# Designing a nanobody against a DUF2442 protein

The target is a bacterial DUF2442 domain-containing protein.

Target sequence: MNTAVNNEPRISAVEITDEVISATLDDGRTISVPLIWSWRLTESSVEQRNNYEIIGNGIGIHWPDIDEDISAEGMLYGVPAQRSRKKISA

Starting nanobody: EVQLVESGGGVVQPGGSLRLSCAASGFSLRSYYMYWYRQAAGIERELIARIKISGSTKYVDSVKGRFTISRDNSENTMYLQMNSLRAEDTGLYYCAKSEDIFDSDDPPPIWGQGTLVTVSS

Predicted starting complex, target first:
């Protein structure tokens, strides 16, 4: 088995509740972030928030119905997103 | 140390093309939201393109169909392909990195030094 050691954590499983997003990483850790840190997820239906996919062989999670992403690295080290009052159009 | 270094700017004629590069070091570019901004003289920086972790992209209307953001994760580099350039595209182009867990409306905190694009005949 050609096992290249990858120092980047990879998500193997996801659980989403009304309060948290929890990811199980391939190094054995479980990381949870509050759902309320994402306004897109907070405003979504249960069906939309459960419609996710693990992307990049575990690099992150994508919610196609609401176009929201998070990475394993973002869960470990990131800060909550802010909703700006200044206009920056996508 | 987190660094972003833009390159690829230059002088082109209207209708021409340029490809900008943003070489990232000190972090994995793939794991963060990444942005291209530009700044014309006397104007505040404006967001022109964003790429999310999934590869999902978004563009300001003035560049849609002409500019394409992309990345090469193995080279830890983001690109901006600019086609059909116009005089109003002249400006200093910056790449920027988010520190937020999710996409944010706020301008990102980490920027490169910029690369100059001049569109003139």
């Amino acid at each position: 088995m050609n096992t290249a050691v990858n120092n980047e954590p990879r998500i193997s499983a996801v659980e989403i509740t009304d309060e948290v997003i929890s990811a199980t990483l391939d190094d054995g850790r479980t990381i949870s972030v509050p759902l309320i840190w994402s306004w897109r997820l907070t405003e979504s239906s249960v069906e939309q928030r459960n419609n996710y996919e693990i992307i990049g062989n575990g690099i992150g999670i994508h919610w196609p119905d609401i176009d929201e992403d998070i990475s394993a690295e973002g869960m470990l080290y990131g800060v909550p997103a802010q909703r700006s009052r200044k206009k920056i159009s996508a | 140390e987190v660094q972003l270094v833009e390159s690829g700017g230059g002088v082109v004629q209207p209708g021409g093309s340029l490809r900008l590069s943003c070489a990232a070091s000190g972090f994995s570019l793939r794991s963060y939201y990444m942005y291209w901004y530009r700044q014309a003289a006397g104007i505040e920086r404006e967001l022109i393109a964003r790429i999310k972790i999934s590869g999902s992209t978004k563009y300001v209307d003035s560049v849609k169909g002409r500019f394409t953001i992309s990345r090469d994760n193995s080279e830890n580099t983001m690109y901006l392909q600019m086609n059909s350039l116009r005089a109003e595209d002249t400006g200093l182009y910056y790449c920027a990195k988010s520190e937020d867990i999710f996409d944010s409306d706020d301008p990102p905190p980490i920027w490169g030094q910029g690369t100059l694009v001049t569109v003139s005949s």

All structures and binding effects here are computed by a model, not measured.

## CDR1, CDR2 and the target surface around Asp69 and Glu73

Q: What happens with Ser28→Thr in the nanobody's CDR1 and Pro108→Asn in CDR3, numbering each chain sequentially?

A: The mutant ranks higher and becomes the current lead. Position 28 only grazes target Glu73 and position 108 has no stable contact, before or after. Elsewhere, binder Asp103 and Asp105 gain bonds to target Arg40, while binder Lys52 no longer sits near that like charge. The benefit may be indirect, and neither mutation can be singled out.

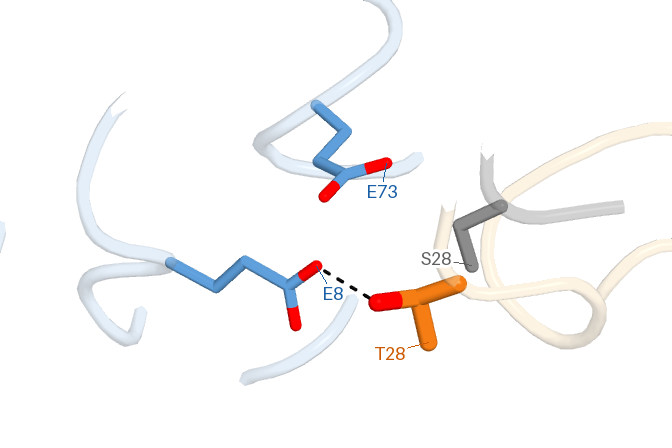
Ser28→Thr near target Glu8 and Glu73, with the old side chain gray, the new one orange and target residues blue. Throughout, dashed lines are the polar contacts of just the one model drawn; the text counts only contacts that most of the models share.

Q: How do Thr28→Val and Tyr33→Leu fare in CDR1?

A: They rank lower. Val28 rests against target Glu73, but Leu33 loses the tyrosine's packing and hydrogen bond with target Asp69, and the nanobody shifts. Leucine has no hydroxyl to offer that residue's backbone, which may explain the drop.

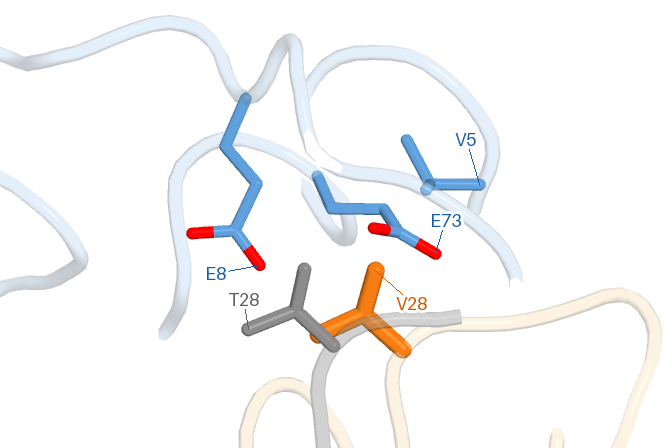
Thr28→Val near target Val5, Glu8 and Glu73.

Q: What does Ser54→Lys do in CDR2?

A: It is predicted to be tolerated, and the current lead stays. Lysine keeps the backbone hydrogen bond to target Asp69 but loses serine's side-chain bond. A new salt bridge to target Glu53 and contact with target Ile55 may compensate.

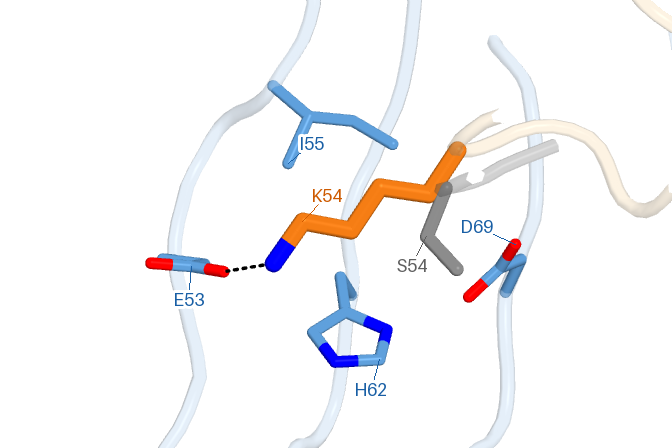
Ser54→Lys with target Glu53, Ile55, His62 and Asp69.

Q: And Ser54→Phe, paired with Glu99→Ala in CDR3?

A: This mutant ranks far worse. Phe54 lies against target Ile55 and Asp69 but makes neither of serine's hydrogen bonds. Ala99 loses the backbone pairing with target Val79, so either loop could be responsible.

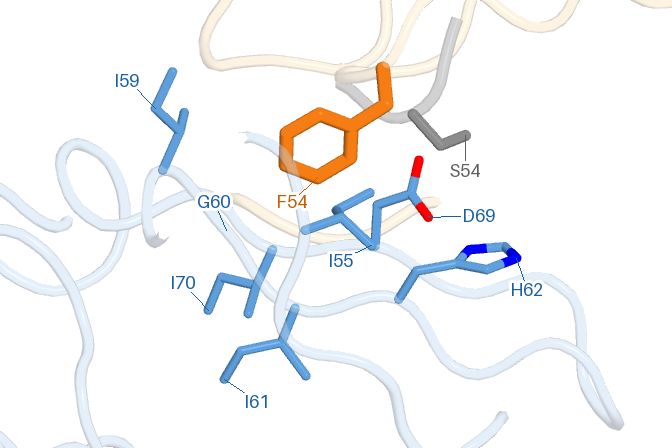
Ser54→Phe with target Ile55, His62 and Asp69.

Q: What follows from Lys52→His with Ser54→Tyr?

A: The pair is predicted to be very damaging. His52 trades a salt bridge to target Asp67 for a hydrogen bond to target Asp69. Tyr54 leaves that aspartate for target Ile55 and Ile59, and the pose shifts. This acidic strand seems better served by a positive charge and a small hydroxyl.

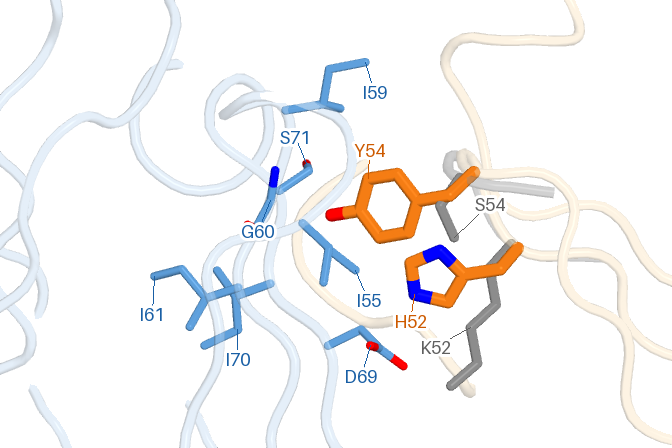
Ser54→Tyr and Lys52→His near target Ile55, Ile59 and Asp69, with the old binder overlaid on the new pose.

Q: Where does Tyr32→Trp in CDR1 rank?

A: It ranks better and becomes the current lead. Tryptophan preserves the hydrogen bond and packing with target Glu73 and also reaches target Gly74, Tyr77 and Gly78. Glycines leave backbone exposed, so the broader ring probably gains by covering that surface while still donating a hydrogen bond.

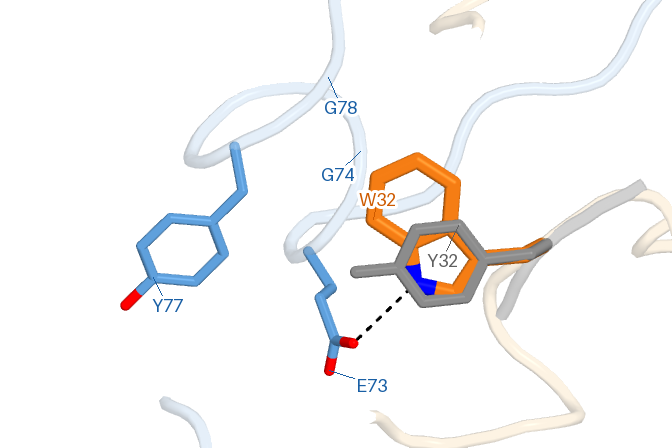
Tyr32→Trp with target Glu73, Gly74, Tyr77 and Gly78.

Q: What about Arg30→Tyr with Ile53→Ala?

A: The mutant is far inferior by the score. Tyr30 touches target Ile59 just as arginine does. Ala53 retains its backbone hydrogen bond but gives up packing against target Asp69, Ile70 and Ser71, making the missing hydrophobic bulk the likelier cause.

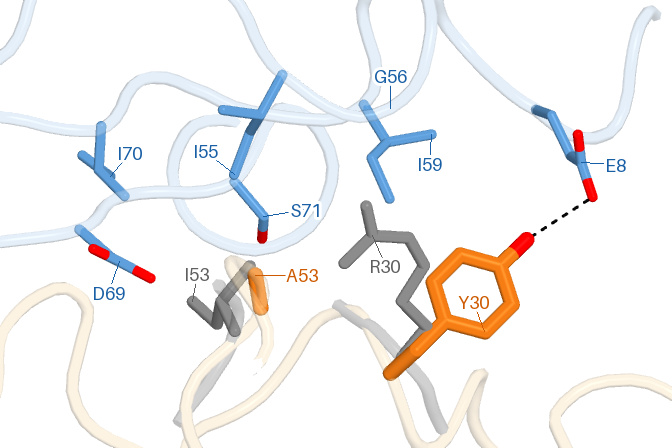
Ile53→Ala and Arg30→Tyr with target Ile59, Asp69, Ile70 and Ser71.

## CDR3 and the target's Trp37 and Arg40

Q: How does Trp32→Glu with Phe102→Tyr compare?

A: It ranks far lower. The model cannot place this mutant reliably, so only the old contacts offer clues. Glutamate would put a negative charge beside target Glu73, and tyrosine would add a hydroxyl near target Ile21, Trp37, Leu41 and Ile70, a hydrophobic group. Either could hurt.

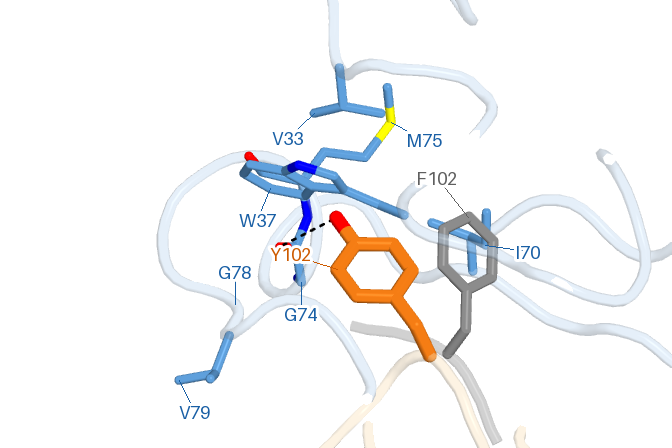
Phe102→Tyr with target Val33, Trp37 and Ile70.

Q: What is the effect of Ile101→Phe with Phe102→Leu?

A: The combination is predicted to be damaging. Phe101 keeps most of isoleucine's contacts, including the backbone pairing with target Val79. Leu102, however, loses target Ile21, Trp37, Leu41 and Ile70, picking up target Trp39 and Ala81. Shape appears to matter here as well as hydrophobicity.

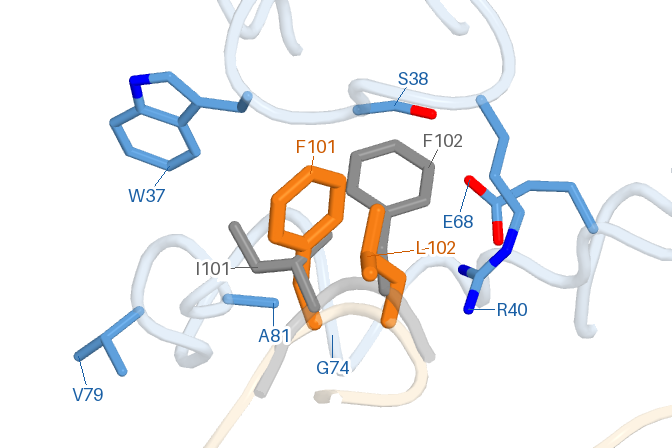
Ile101→Phe and Phe102→Leu with target Trp37, Ser38, Glu68 and Val79.

Q: What comes of Arg30→Gln and Asp105→Gln?

A: The rank is about the same, and the current lead is kept. Gln30 still contacts target Ile59. Gln105 exchanges the salt bridge to target Arg40 for packing against target Trp39 and a backbone bond to target Gln82, apparently an even trade.

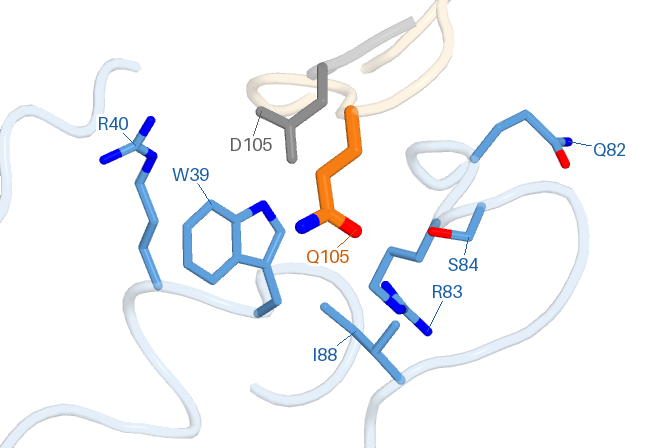
Asp105→Gln with target Trp39, Arg40 and Gln82.

Q: And Thr28→Ser with Asp103→Glu?

A: These are predicted to be tolerated but are not carried forward. The hydroxyl at binder position 28 switches from target Glu73 to target Glu8. Glu103 keeps its backbone bond to target Arg40 without the salt bridge, suggesting that this charge pair is dispensable.

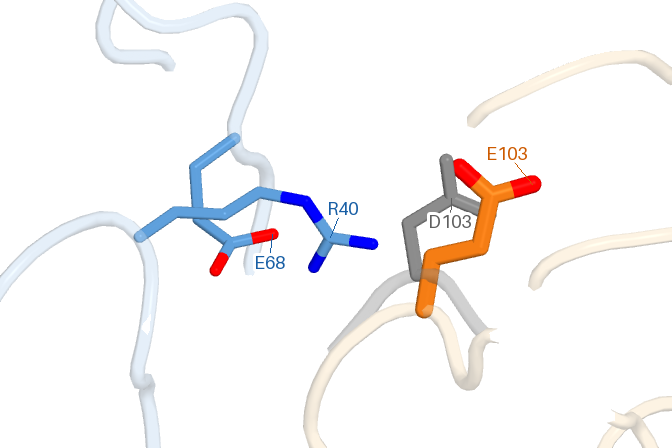
Asp103→Glu with target Arg40 and Glu68.

## The target's acidic strand and neighboring helix

Q: How does CDR2 respond to Lys52→Pro, Ile53→Gly and Ser54→Tyr?

A: The mutant ranks much worse. Pro52 and Gly53 make no lasting contact, and Tyr54 lies against target Gly56 and Ile59. These positions lose their salt bridge to target Asp67 and all their hydrogen bonds to target Asp69, which probably loosens the loop's hold on the strand.

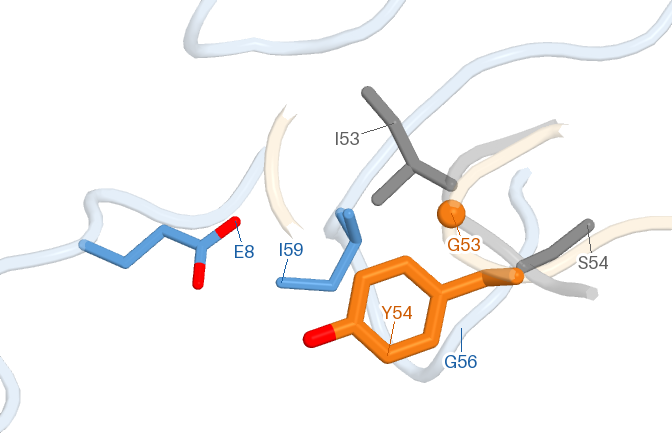
Ser54→Tyr and Ile53→Gly near target Gly56 and Ile59, with the old binder overlaid on the new pose.

Q: What happens with Trp32→Ile, Lys52→His and Glu99→Met, one in each loop?

A: Together they are predicted to be severely damaging. No dependable pose emerges, so the new contacts are unknown. Removing both the broad ring near target Glu73 and the lysine facing target Asp67 is a plausible cause, though Met99 may contribute.

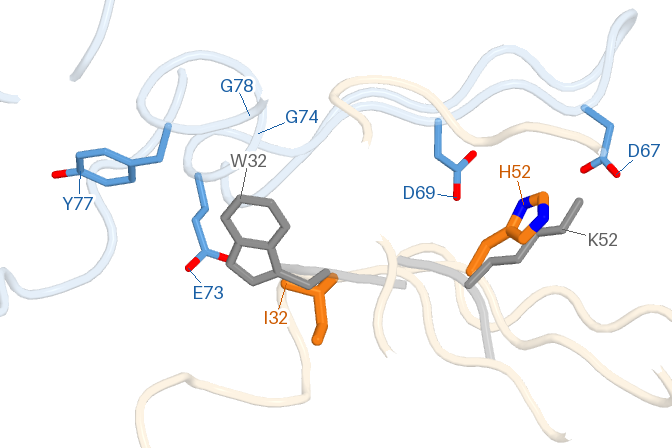
Trp32→Ile and Lys52→His with target Asp67, Asp69, Glu73 and Tyr77.

## CDR3 along the target's C-terminal loop

Q: Where does Asp106→Glu leave the design?

A: It ranks about level, so the current lead stands. Aspartate only brushes target Lys87, whereas the longer glutamate rests on target Ser84. Binder Ser104 and Asp105 also gain hydrogen bonds to the backbone of target Gln82. Extra contacts evidently need not raise the rank.

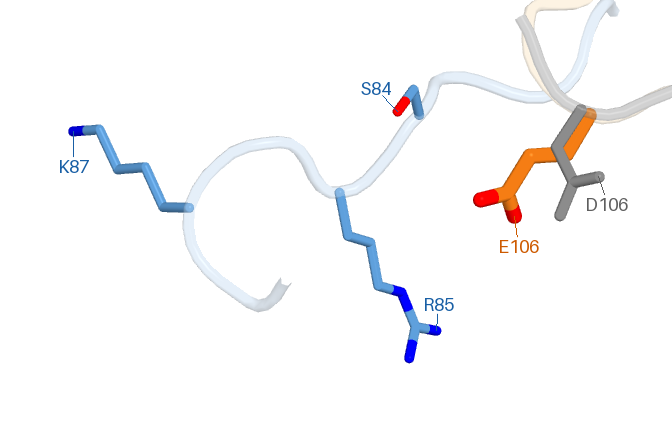
Asp106→Glu with target Ser84, Arg85 and Lys87.

Q: What about Thr28→Ser, Asp100→Glu and Ile101→Val?

A: The mutant is roughly equal by the score and is not adopted. Ser28 loses the hydrogen bonds to target Glu73, while Glu100 still touches target Ala81. Val101 reproduces isoleucine's contacts, including those with target Trp37, Ile70 and Val79, so a smaller branched side chain seems sufficient.

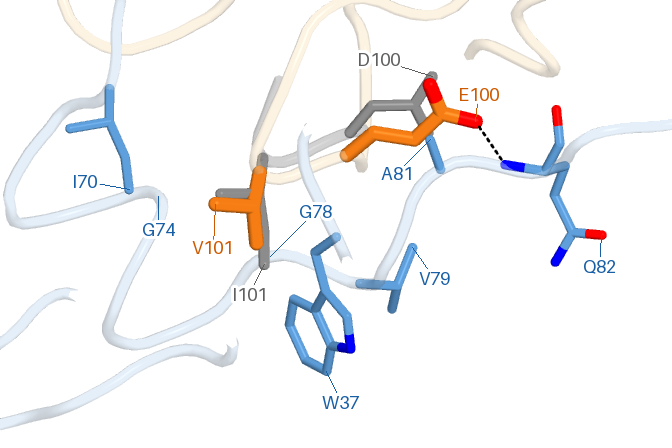
Ile101→Val and Asp100→Glu with target Trp37, Ile70, Val79 and Ala81.

Q: How do Ser56→Arg, Asp103→Gln and Asp106→Glu fare?

A: They rank higher, and all three enter the current lead. Position 56 in CDR2 stays peripheral, now skimming target His62 instead of target Asp67. Gln103 gives up the salt bridge to target Arg40 but packs against it, keeps its backbone bond there, and adds hydrogen bonds to target Glu68 and the backbone of target Asp67.

Glu106 again meets target Ser84. Since that mutation alone changes little, Gln103 is a plausible source of the gain: its amide can donate a hydrogen bond beside acidic residues where aspartate cannot. No mutant isolates it, however.

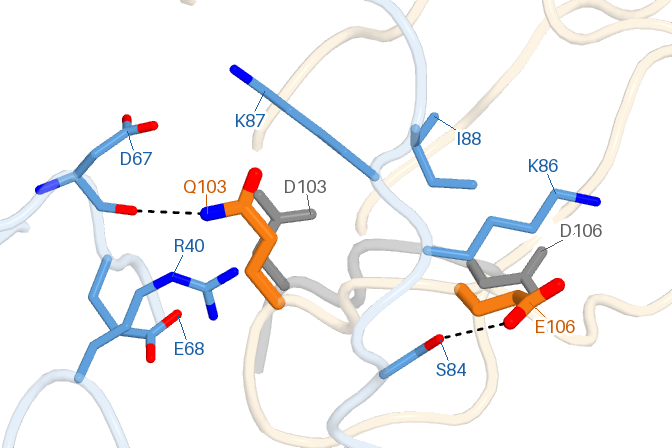
Asp103→Gln and Asp106→Glu with target Arg40, Asp67, Glu68 and Ser84.

Q: What results from Trp32→Tyr, Ile101→Phe and Glu106→Asp?

A: This mutant ranks far lower. Tyr32 holds target Glu73 but loses the wider packing. Phe101 touches the same residues as isoleucine, yet both it and binder Glu99 lose their backbone bonds to target Val79. Asp106 stays on target Ser84, so the other mutations look more responsible.

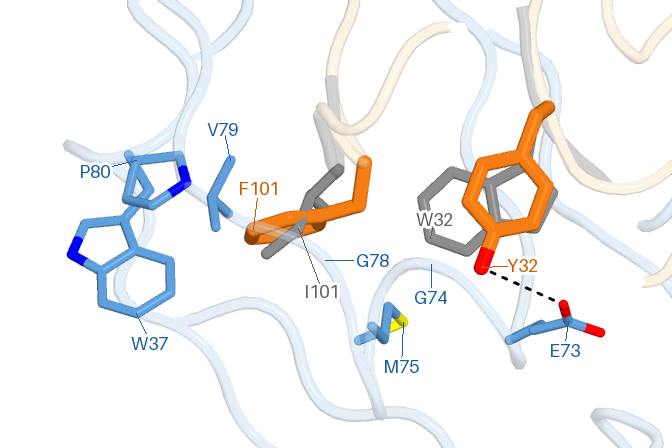
Ile101→Phe and Trp32→Tyr with target Trp37, Glu73, Gly74 and Val79.

Q: And Ile101→Tyr, Gln103→Asn and Glu106→Leu?

A: By the score, the mutant is greatly inferior. Tyr101 keeps its backbone bond but loses packing with target Trp37, Met75, Gly78 and Val79. The shorter Asn103 leaves target Arg40, Asp67 and Glu68 for target Ala81 and Gln82. Leu106 still meets target Ser84, which points toward the other two mutations without separating them.

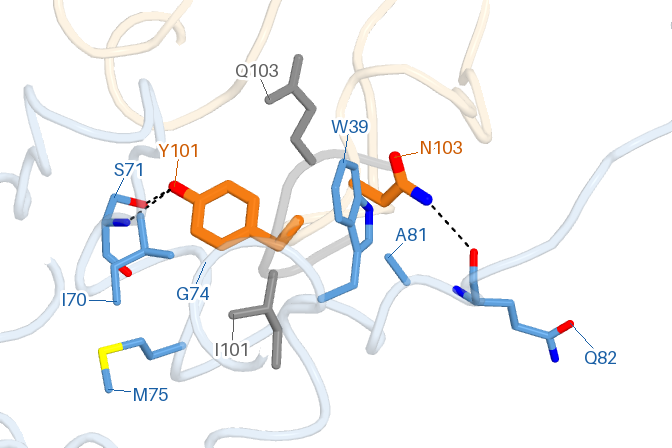
Ile101→Tyr and Gln103→Asn with target Ile70, Gly74, Ala81 and Gln82.

Q: What do Trp32→Arg, Ser104→Met and Asp105→Glu do?

A: They are predicted to be highly damaging. Arg32 forms a salt bridge with target Glu73 but lacks tryptophan's packing. Met104 and Glu105 lose the hydrogen bonds to the backbone of target Gln82, and Glu105 no longer makes a salt bridge to target Arg40. The new charge pair apparently cannot offset these losses.

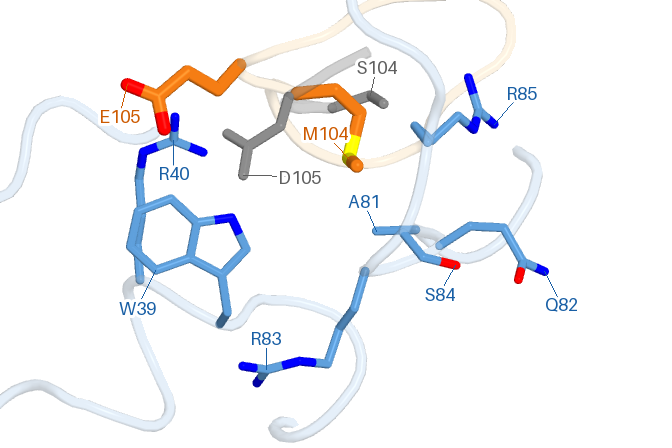
Asp105→Glu and Ser104→Met with target Trp39, Arg40, Ala81 and Gln82.

## The whole interface

The best design carries Ser28→Thr, Tyr32→Trp, Ser56→Arg, Asp103→Gln, Asp106→Glu and Pro108→Asn. It ranks far higher than the start, and its interface is predicted with confidence.

Final nanobody: EVQLVESGGGVVQPGGSLRLSCAASGFTLRSWYMYWYRQAAGIERELIARIKISGRTKYVDSVKGRFTISRDNSENTMYLQMNSLRAEDTGLYYCAKSEDIFQSDEPNPIWGQGTLVTVSS

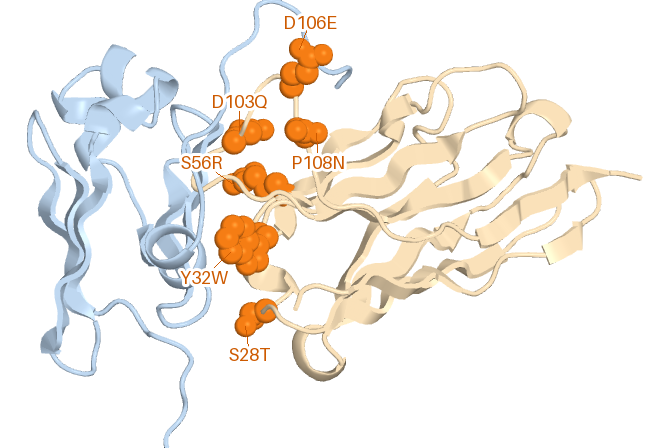
The whole final complex, with the target pale blue, the binder pale orange and side chains that differ from the start as orange spheres.

In the binder's CDR1, the predictions favor tryptophan at 32, the only gain traced to a single mutation, and a hydrogen-bonding tyrosine at 33. In CDR2 they favor a positive Lys52 facing target Asp67, a hydrophobic Ile53, and serine or lysine at 54, both of which preserve the backbone bond to target Asp69.

In CDR3 they favor branched isoleucine or valine at 101 and phenylalanine at 102, against the hydrophobic patch around target Trp37. Glutamine at 103 appears to suit the meeting point of target Arg40 and the acidic strand, while backbone pairing with target Val79 seems worth preserving. Binder positions 28, 30, 100 and 106 allow some variation.

The predictions disfavor aromatic rings at binder positions 54 and 101, shrinking Ile53, and replacing Trp32, Lys52 or Phe102. Each of these warnings comes from combined mutations, so the cost of any one change remains an inference.